Interviewer: The target is a bacterial type II toxin-antitoxin mRNA interferase toxin of the RelE/StbE family.

Target sequence: MKISWTEAAISHVRAAYDYVAADNPAAAEEVLRRIFSAAEFLVQHPNLGRTERVEGTRELVITGTPFIVAYRTRGGGIEILAVLRGARKWPADL

Starting minibinder: MKIRIEDYDPKRLRSKKDIANAILFALGIASYLKSLEKYKGLRLVDGVIYAESEDRLRLRMELENDDVTGVASVVISKEGITYEIEKEERRKR

Co-folded model of the target and the binder:
């Protein structure tokens, strides 16, 4: 099963990494590891995330980080749509 | 992690962004894999970024530890980034 990441999600991962790395490069690598660990976990458990704001999508809090992953199932795989801080308001069109 | 680049692309600005994204995702994948019992101590043996086609960039990684050798790839295309473990073999011990 494949995991794909939209352009928006890629930008979010870069921003999260860069933000943390400014203070602590080792912590930034750990955040990245946890993001990818969560994505792989969703492959095994695609319905674990909660349906929250956008129909057809689910959200999962990334354990040990302030981030959530928004995703959907697509074509027998998982598509990661966004990686955002959990307290942020979700944009209507993302 | 040491990754060489074999693609020279006249649209270098786009290629530089895609290369940076591929490297970031390779770091994430490697960090995750090394956290798994089966892949503890995983090392990058060879890494290469190249243009697989006009619209696809591939970062191919040869990885190994004491027990396993394998190939993993990060692919960047118009559809985003995907990755997969392409091959895995047990080592003789």
């Amino acid at each position: 099963m494949k995991i794909s990441w939209t352009e928006a999600a890629i930008s979010h991962v870069r921003a999260a990494y860069d933000y943390v790395a400014a203070d602590n490069p080792a912590a930034a690598e750990e955040v990245l590891r946890r993001i990818f660990s969560a994505a792989e976990f969703l492959v095994q458990h695609p319905n674990l995330g909660r349906t929250e704001r956008v129909e057809g999508t689910r959200e999962l809090v990334i354990t040990g980080t302030p981030f959530i992953v928004a995703y959907r199932t697509r074509g027998g795989g998982i598509e990661i749509l966004a990686v955002l801080r959990g307290a942020r308001k979700w944009p209507a069109d993302l | 992690m040491k990754i060489r680049i074999e693609d020279y692309d006249p649209k270098r600005l786009r290629s530089k962004k895609d290369i940076a994204n591929a490297i970031l995702f390779a770091l994430g994948i490697a960090s995750y894999l090394k956290s798994l019992e089966k892949y503890k101590g995983l090392r990058l043996v060879d890494g290469v970024i190249y243009a697989e086609s006009e619209d696809r960039l591939r970062l191919r990684m040869e990885l190994e530890n004491d027990d396993v050798t394998g190939v993993a790839s990060v692919v960047i295309s118009k559809e985003g980034i995907t990755y997969e473990i392409e091959k895995e073999e047990r080592r003789k011990r």

Designer: All structures and mutation effects here are inferred from computer predictions, not measured.

Interviewer: Does L24G/F25Y/Y83F make the binder stick better?

Designer: No, predicted binding is far worse, with no reliable docking. Binder L24 lies against target V13, R14, Y17 and L32, and glycine removes that side chain. F25Y adds a hydroxyl among the target's hydrophobic W5, I10, V13 and F36, while Y83F deletes the one that hydrogen-bonds to target E40. Any of these could contribute.

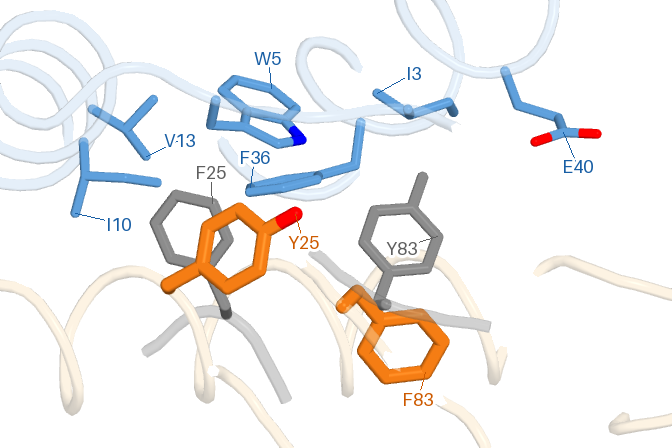
F25Y/Y83F near target W5, F36 and E40, with old side chains gray, new ones orange and target residues blue. Throughout, dashed lines are the polar contacts of just the one model drawn; the text counts only contacts that most of the models share.

Interviewer: Could L24A/F25W/I81K weaken the interaction?

Designer: Yes, it likely weakens it greatly, and the model cannot place the binder with confidence. In the binder's first helix, alanine shrinks one hydrophobic contact residue and tryptophan enlarges its neighbor. On its fourth strand, lysine brings a charge where I81 meets the target's nonpolar I10.

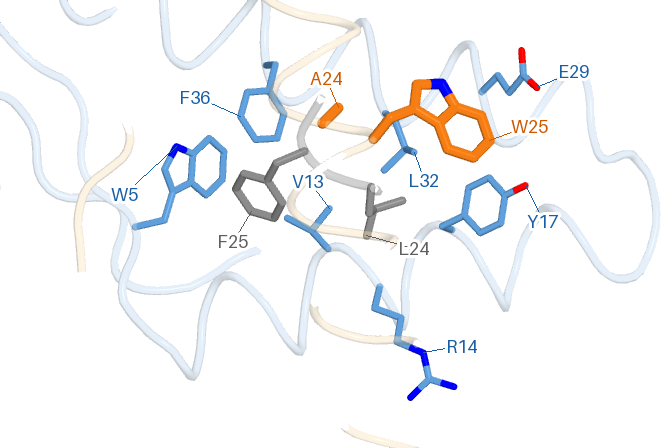
L24A/F25W beside target W5, V13, Y17 and F36.

Interviewer: Suppose N21W/L24I/G28V were present. Would this be a poorer binder?

Designer: Yes, a far poorer one is predicted, without a dependable arrangement. Binder N21 touches target I10 and hydrogen-bonds to R14, a bond tryptophan is unlikely to keep. Isoleucine reshapes position 24, and valine may crowd the spot where G28 skims target L32, R33 and F36.

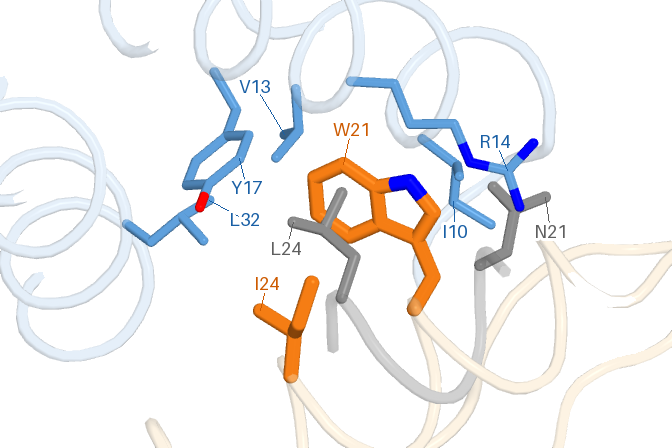
N21W/L24I with target I10, R14, Y17 and L32.

Interviewer: After K40R, does it bind more or less avidly?

Designer: Apparently neither; predicted binding looks unchanged. This binder loop position keeps its positive charge and makes no lasting target contact either way. The starting design remains the incumbent.

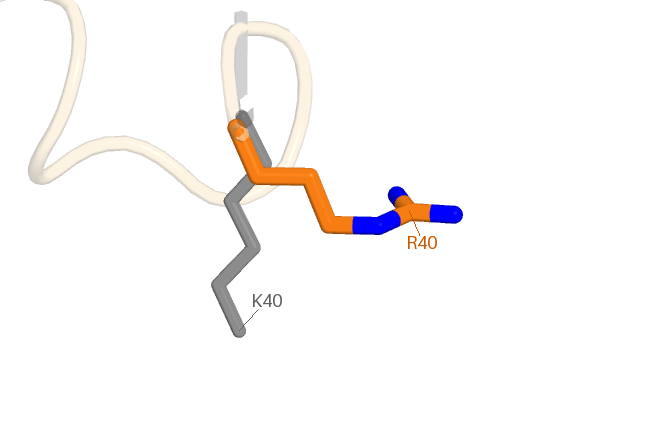
K40R, with no target residue close enough to draw.

Interviewer: Could S31N/T82D/Y83W give a tighter hold?

Designer: No, a much looser hold is expected, and the docking becomes uncertain. In the incumbent, S31 hydrogen-bonds to target E29, T82 rests against target S4, and Y83 contacts target I3, F36 and E40. Tryptophan lacks the hydroxyl that reaches E40, but I cannot separate its effect from the others.

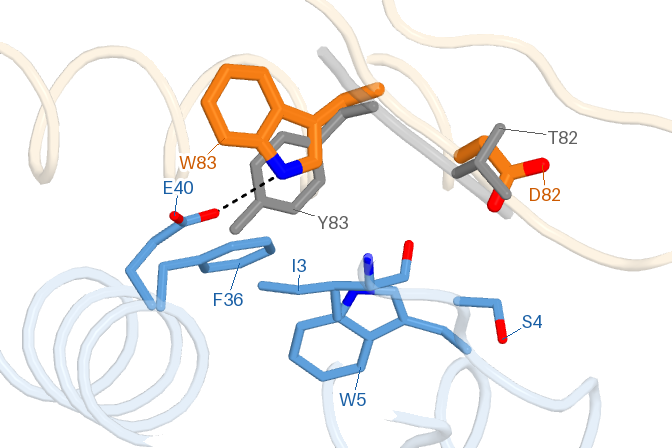
T82D/Y83W near target I3, S4, F36 and E40.

Interviewer: True or false: F25L/S31W/Y32D would outperform the incumbent.

Designer: False, it is predicted to underperform badly, with no trustworthy complex. The binder gives up the rings of F25 and Y32 and gains bulk at 31. Y32 lies against target S37 and E40, so aspartate there could face a like charge.

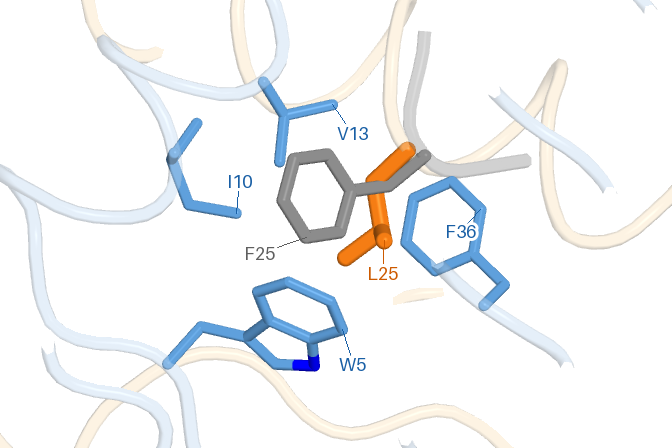
F25L with target W5, I10, V13 and F36.

Interviewer: Does N21D/Y83F improve binding?

Designer: No, it makes predicted binding worse. Binder D21 keeps the contact with target I10 and turns the hydrogen bond to R14 into a salt bridge. But F83 loses target E40 and F36 and only grazes I3. The hydroxyl may hold that ring in place, though either mutation could be costly.

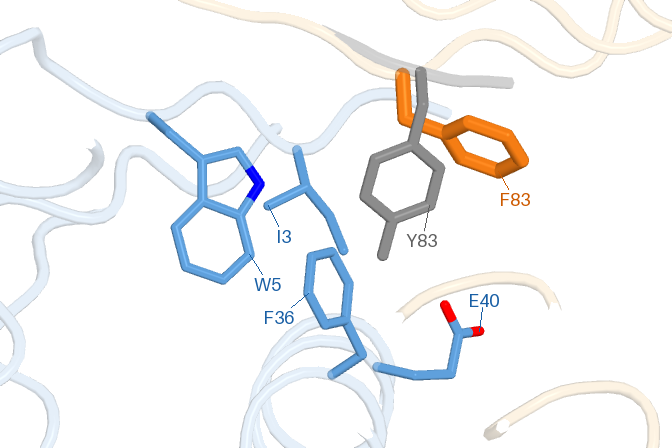
Y83F beside target I3, W5, F36 and E40.

Interviewer: Could F25L/E79D weaken the interaction?

Designer: Yes, probably severely; the prediction settles on no convincing binding mode. Binder E79 is a loop residue that merely brushes target W5, and aspartate retains its charge. I suspect F25L more, since leucine may underfill the hydrophobic patch the ring occupies.

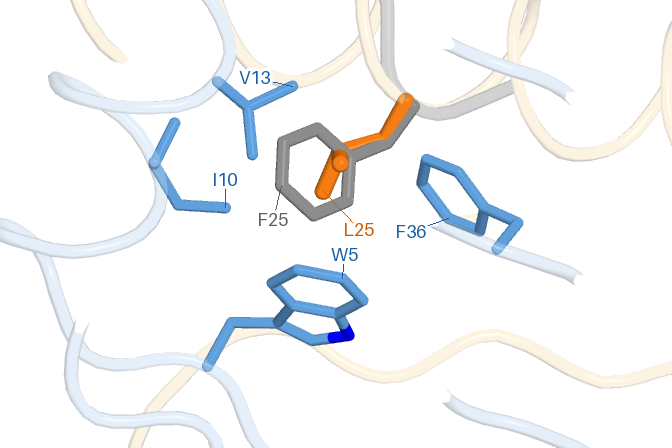
F25L against target W5, I10, V13 and F36.

Interviewer: Suppose Y32E were present. Would binding be poorer?

Designer: Yes, far poorer in the model, and this mutation alone makes the docking unreliable. The binder loses a broad ring against target S37 and E40 and gains a carboxylate. Lost packing and repulsion from E40 are both plausible, as with aspartate earlier.

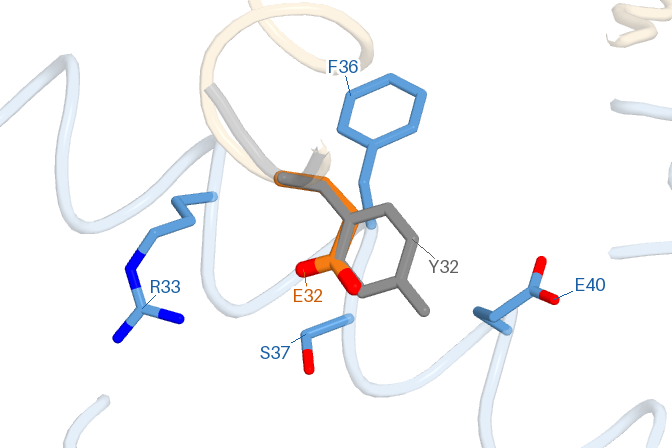
Y32E near target R33, F36, S37 and E40.

Interviewer: After N21D/S77K, is binding more or less avid?

Designer: Less avid, the prediction suggests. Binder D21 again pairs with target R14, but here it also sits near the negative target E7. Binder K77, previously an unengaged serine, just reaches E7, and binder K17 gains a salt bridge to it. Both N21D mutants fall behind, so neutral asparagine may suit this spot better, although neither isolates it.

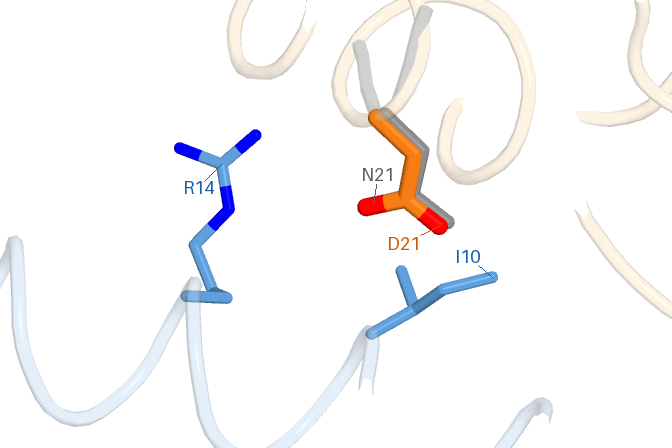
N21D with target I10 and R14.

Interviewer: Could I81L give a tighter hold?

Designer: Yes, a tighter hold is predicted. Binder position 81 keeps its backbone hydrogen bond to target W5 and its contact with I10, and leucine now nestles against W5 too. Branching farther from the backbone may allow that fit. Binder Y32 also gains target F36. This mutant becomes the incumbent.

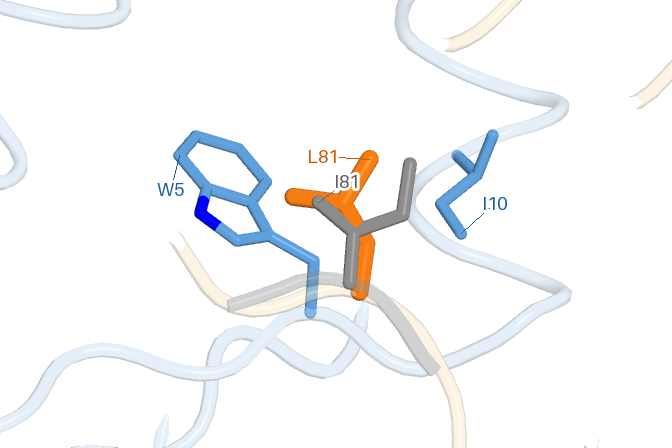
I81L beside target W5 and I10.

Interviewer: True or false: adding F25L/G28L would beat the incumbent.

Designer: False, it is expected to fall far short, with no credible placement on the target. Besides losing the F25 ring, the binder puts a large side chain where G28 passes close to target L32, R33 and F36. There may be no room for it.

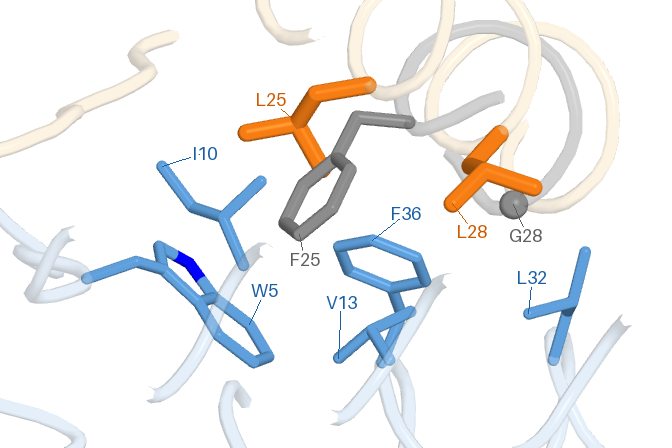
F25L/G28L among target W5, I10, V13, L32 and F36.

Interviewer: Does A20D/I49V make it stick better?

Designer: Yes, it improves predicted binding, and both mutations carry forward. Binder position 20 makes the same backbone hydrogen bond to target R14 as before, and 49, on the first strand, stays out of contact. Aspartate might complement R14's charge, but no salt bridge appears, so the contacts leave the gain unexplained.

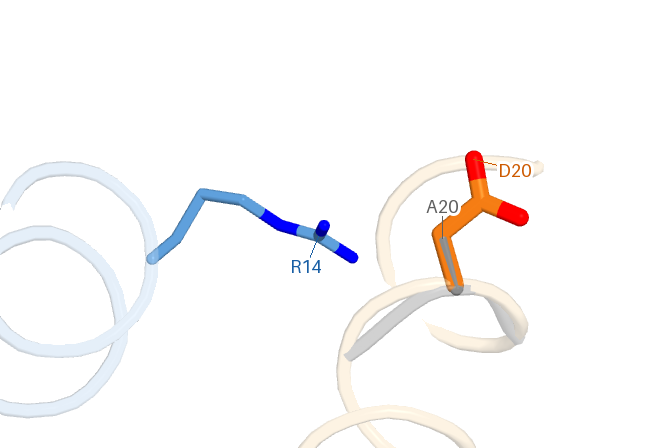
A20D next to target R14.

Interviewer: Could F25R/G28Y weaken the interaction?

Designer: Yes, it likely weakens it drastically, leaving the modelled docking in doubt. Arginine puts a charge where binder F25 meets nonpolar side chains, and tyrosine adds a ring where glycine allows a close approach. Either could disrupt the helix's seating.

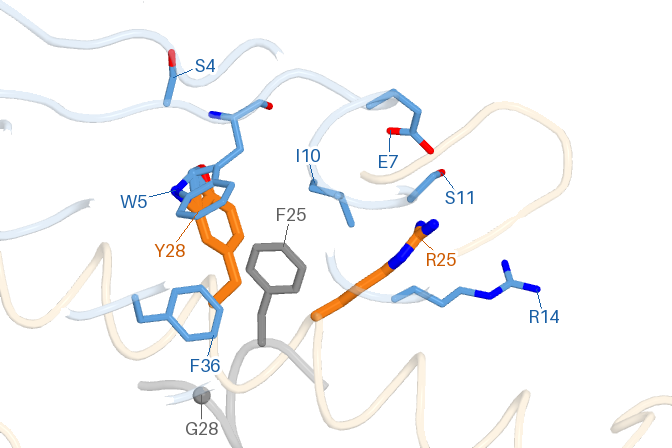
F25R/G28Y near target W5, I10, R14 and F36.

Interviewer: Suppose S31L were present. Would it be a poorer binder?

Designer: No, it is predicted to be about as good as before. Leucine trades serine's hydrogen bond to target E29 for packing against it and keeps touching R33, while binder L27 loses target Y17 and E29. The changes may cancel. The incumbent keeps serine.

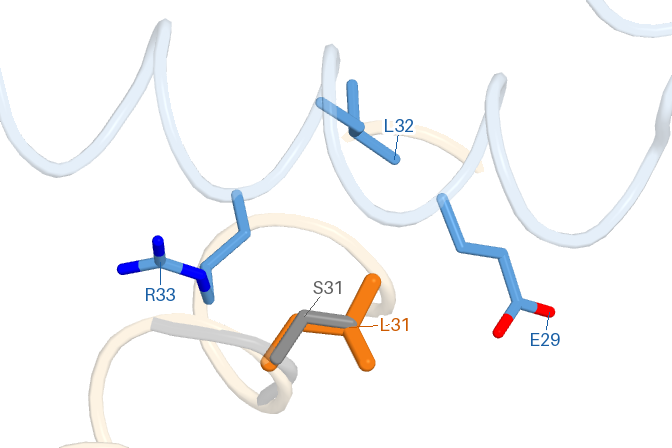
S31L with target E29, L32 and R33.

Interviewer: After F25I/S35W/L81S, does it bind more or less avidly?

Designer: Much less avidly, by the prediction. Binder I25 retains target I10 and F36 but loses W5 and V13. S81 loses its packing, and its backbone bonds to target E7 instead of W5. Binder L27 lets go of target E29, and Y32 of F36. W35 makes fuller contact with target R33 than serine does, apparently too little compensation.

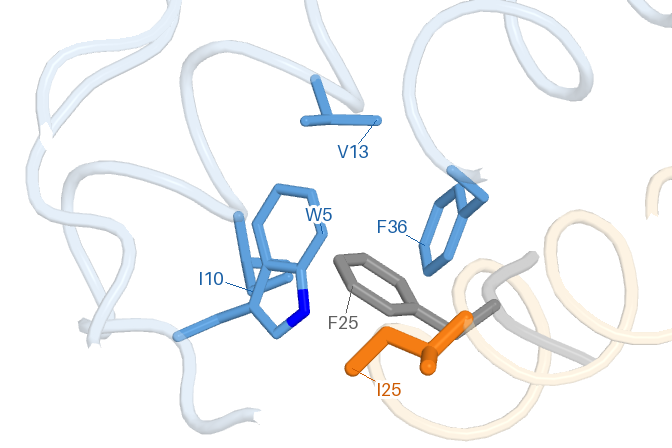
F25I beside target W5, I10, V13 and F36.

Interviewer: Could L81I give a tighter hold?

Designer: No, the computed hold is looser. This reversion preserves the backbone bond and the contact with target I10 but loses the packing against W5. That supports side-chain shape as the reason for leucine's advantage, and L81 stays.

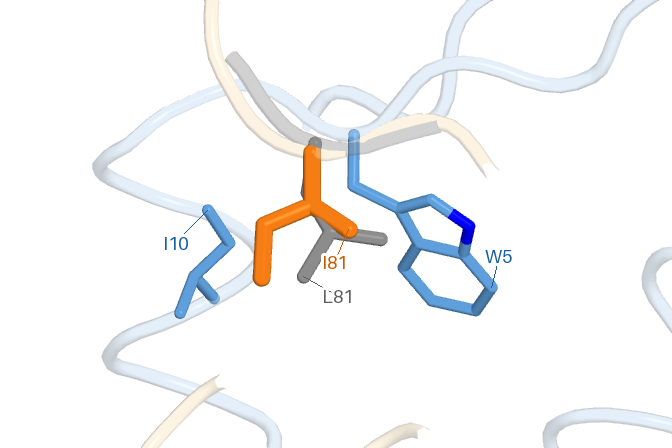
L81I with target W5 and I10.

Interviewer: True or false: E54P would outperform the incumbent.

Designer: False, the two are predicted to roughly tie. Neither residue engages the target from this binder loop, which seems to tolerate proline's rigidity. It is not kept.

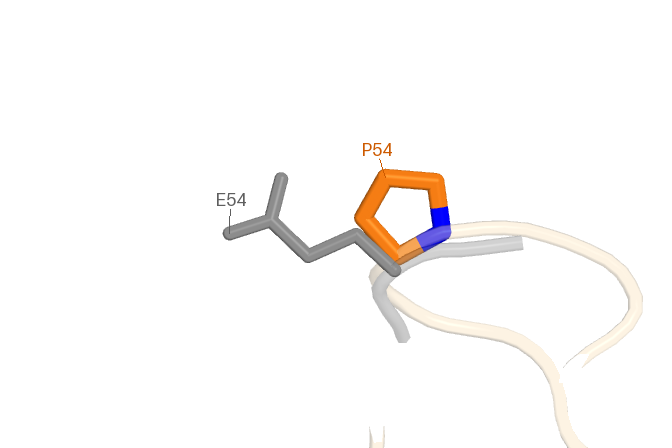
E54P, with no target residue near enough to show.

Interviewer: Does K16R/A30L/S31L make it stick better?

Designer: Yes, predicted binding improves, making this the incumbent. Binder L31 again rests against target E29 and R33 without serine's hydrogen bond, and L27 again loses target Y17 and E29. Since S31L alone ties, K16R or A30L probably matters, perhaps together with it. Both lie in the first helix without persistent target contacts, so the interface does not show why.

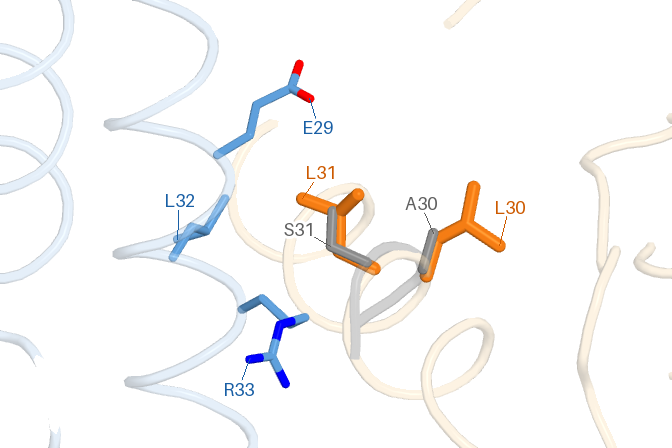
A30L/S31L near target E29, L32 and R33.

Interviewer: Which design is best overall?

Designer: The one carrying K16R/A20D/A30L/S31L/I49V/I81L. It has a confidently modelled interface and is predicted to bind far better than the start.

Final sequence: MKIRIEDYDPKRLRSRKDIDNAILFALGILLYLKSLEKYKGLRLVDGVVYAESEDRLRLRMELENDDVTGVASVVISKEGLTYEIEKEERRKR

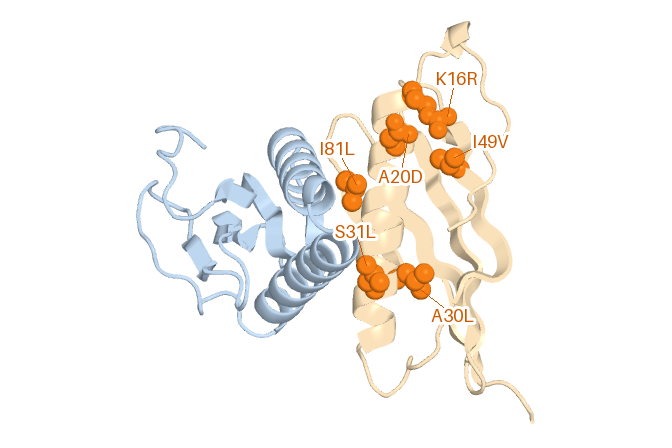
The final complex, target pale blue and binder pale orange, with side chains that differ from the start as orange spheres.

Interviewer: What does this target want from a binder?

Designer: The predictions favor a hydrophobic helix face, with binder L24 against target V13, R14, Y17 and L32, F25 against W5, I10, V13 and F36, L27 against L32, and I29 against F36. Binder N21 and the backbone of D20 hydrogen-bond to target R14, while Y32 covers F36, S37 and E40. Position 31 accepts serine or leucine.

On the binder's strand, they favor leucine at 81, backbone-bonded to target W5 and touching W5 and I10, with T82 beside target S4 and tyrosine at 83 offering its hydroxyl to E40.

The clearest things to avoid are glutamate at 32 and a return to isoleucine at 81. The predictions also disfavor replacing L24, F25 or Y83, enlarging G28, or putting aspartate at 21, though that evidence comes only from combined mutations.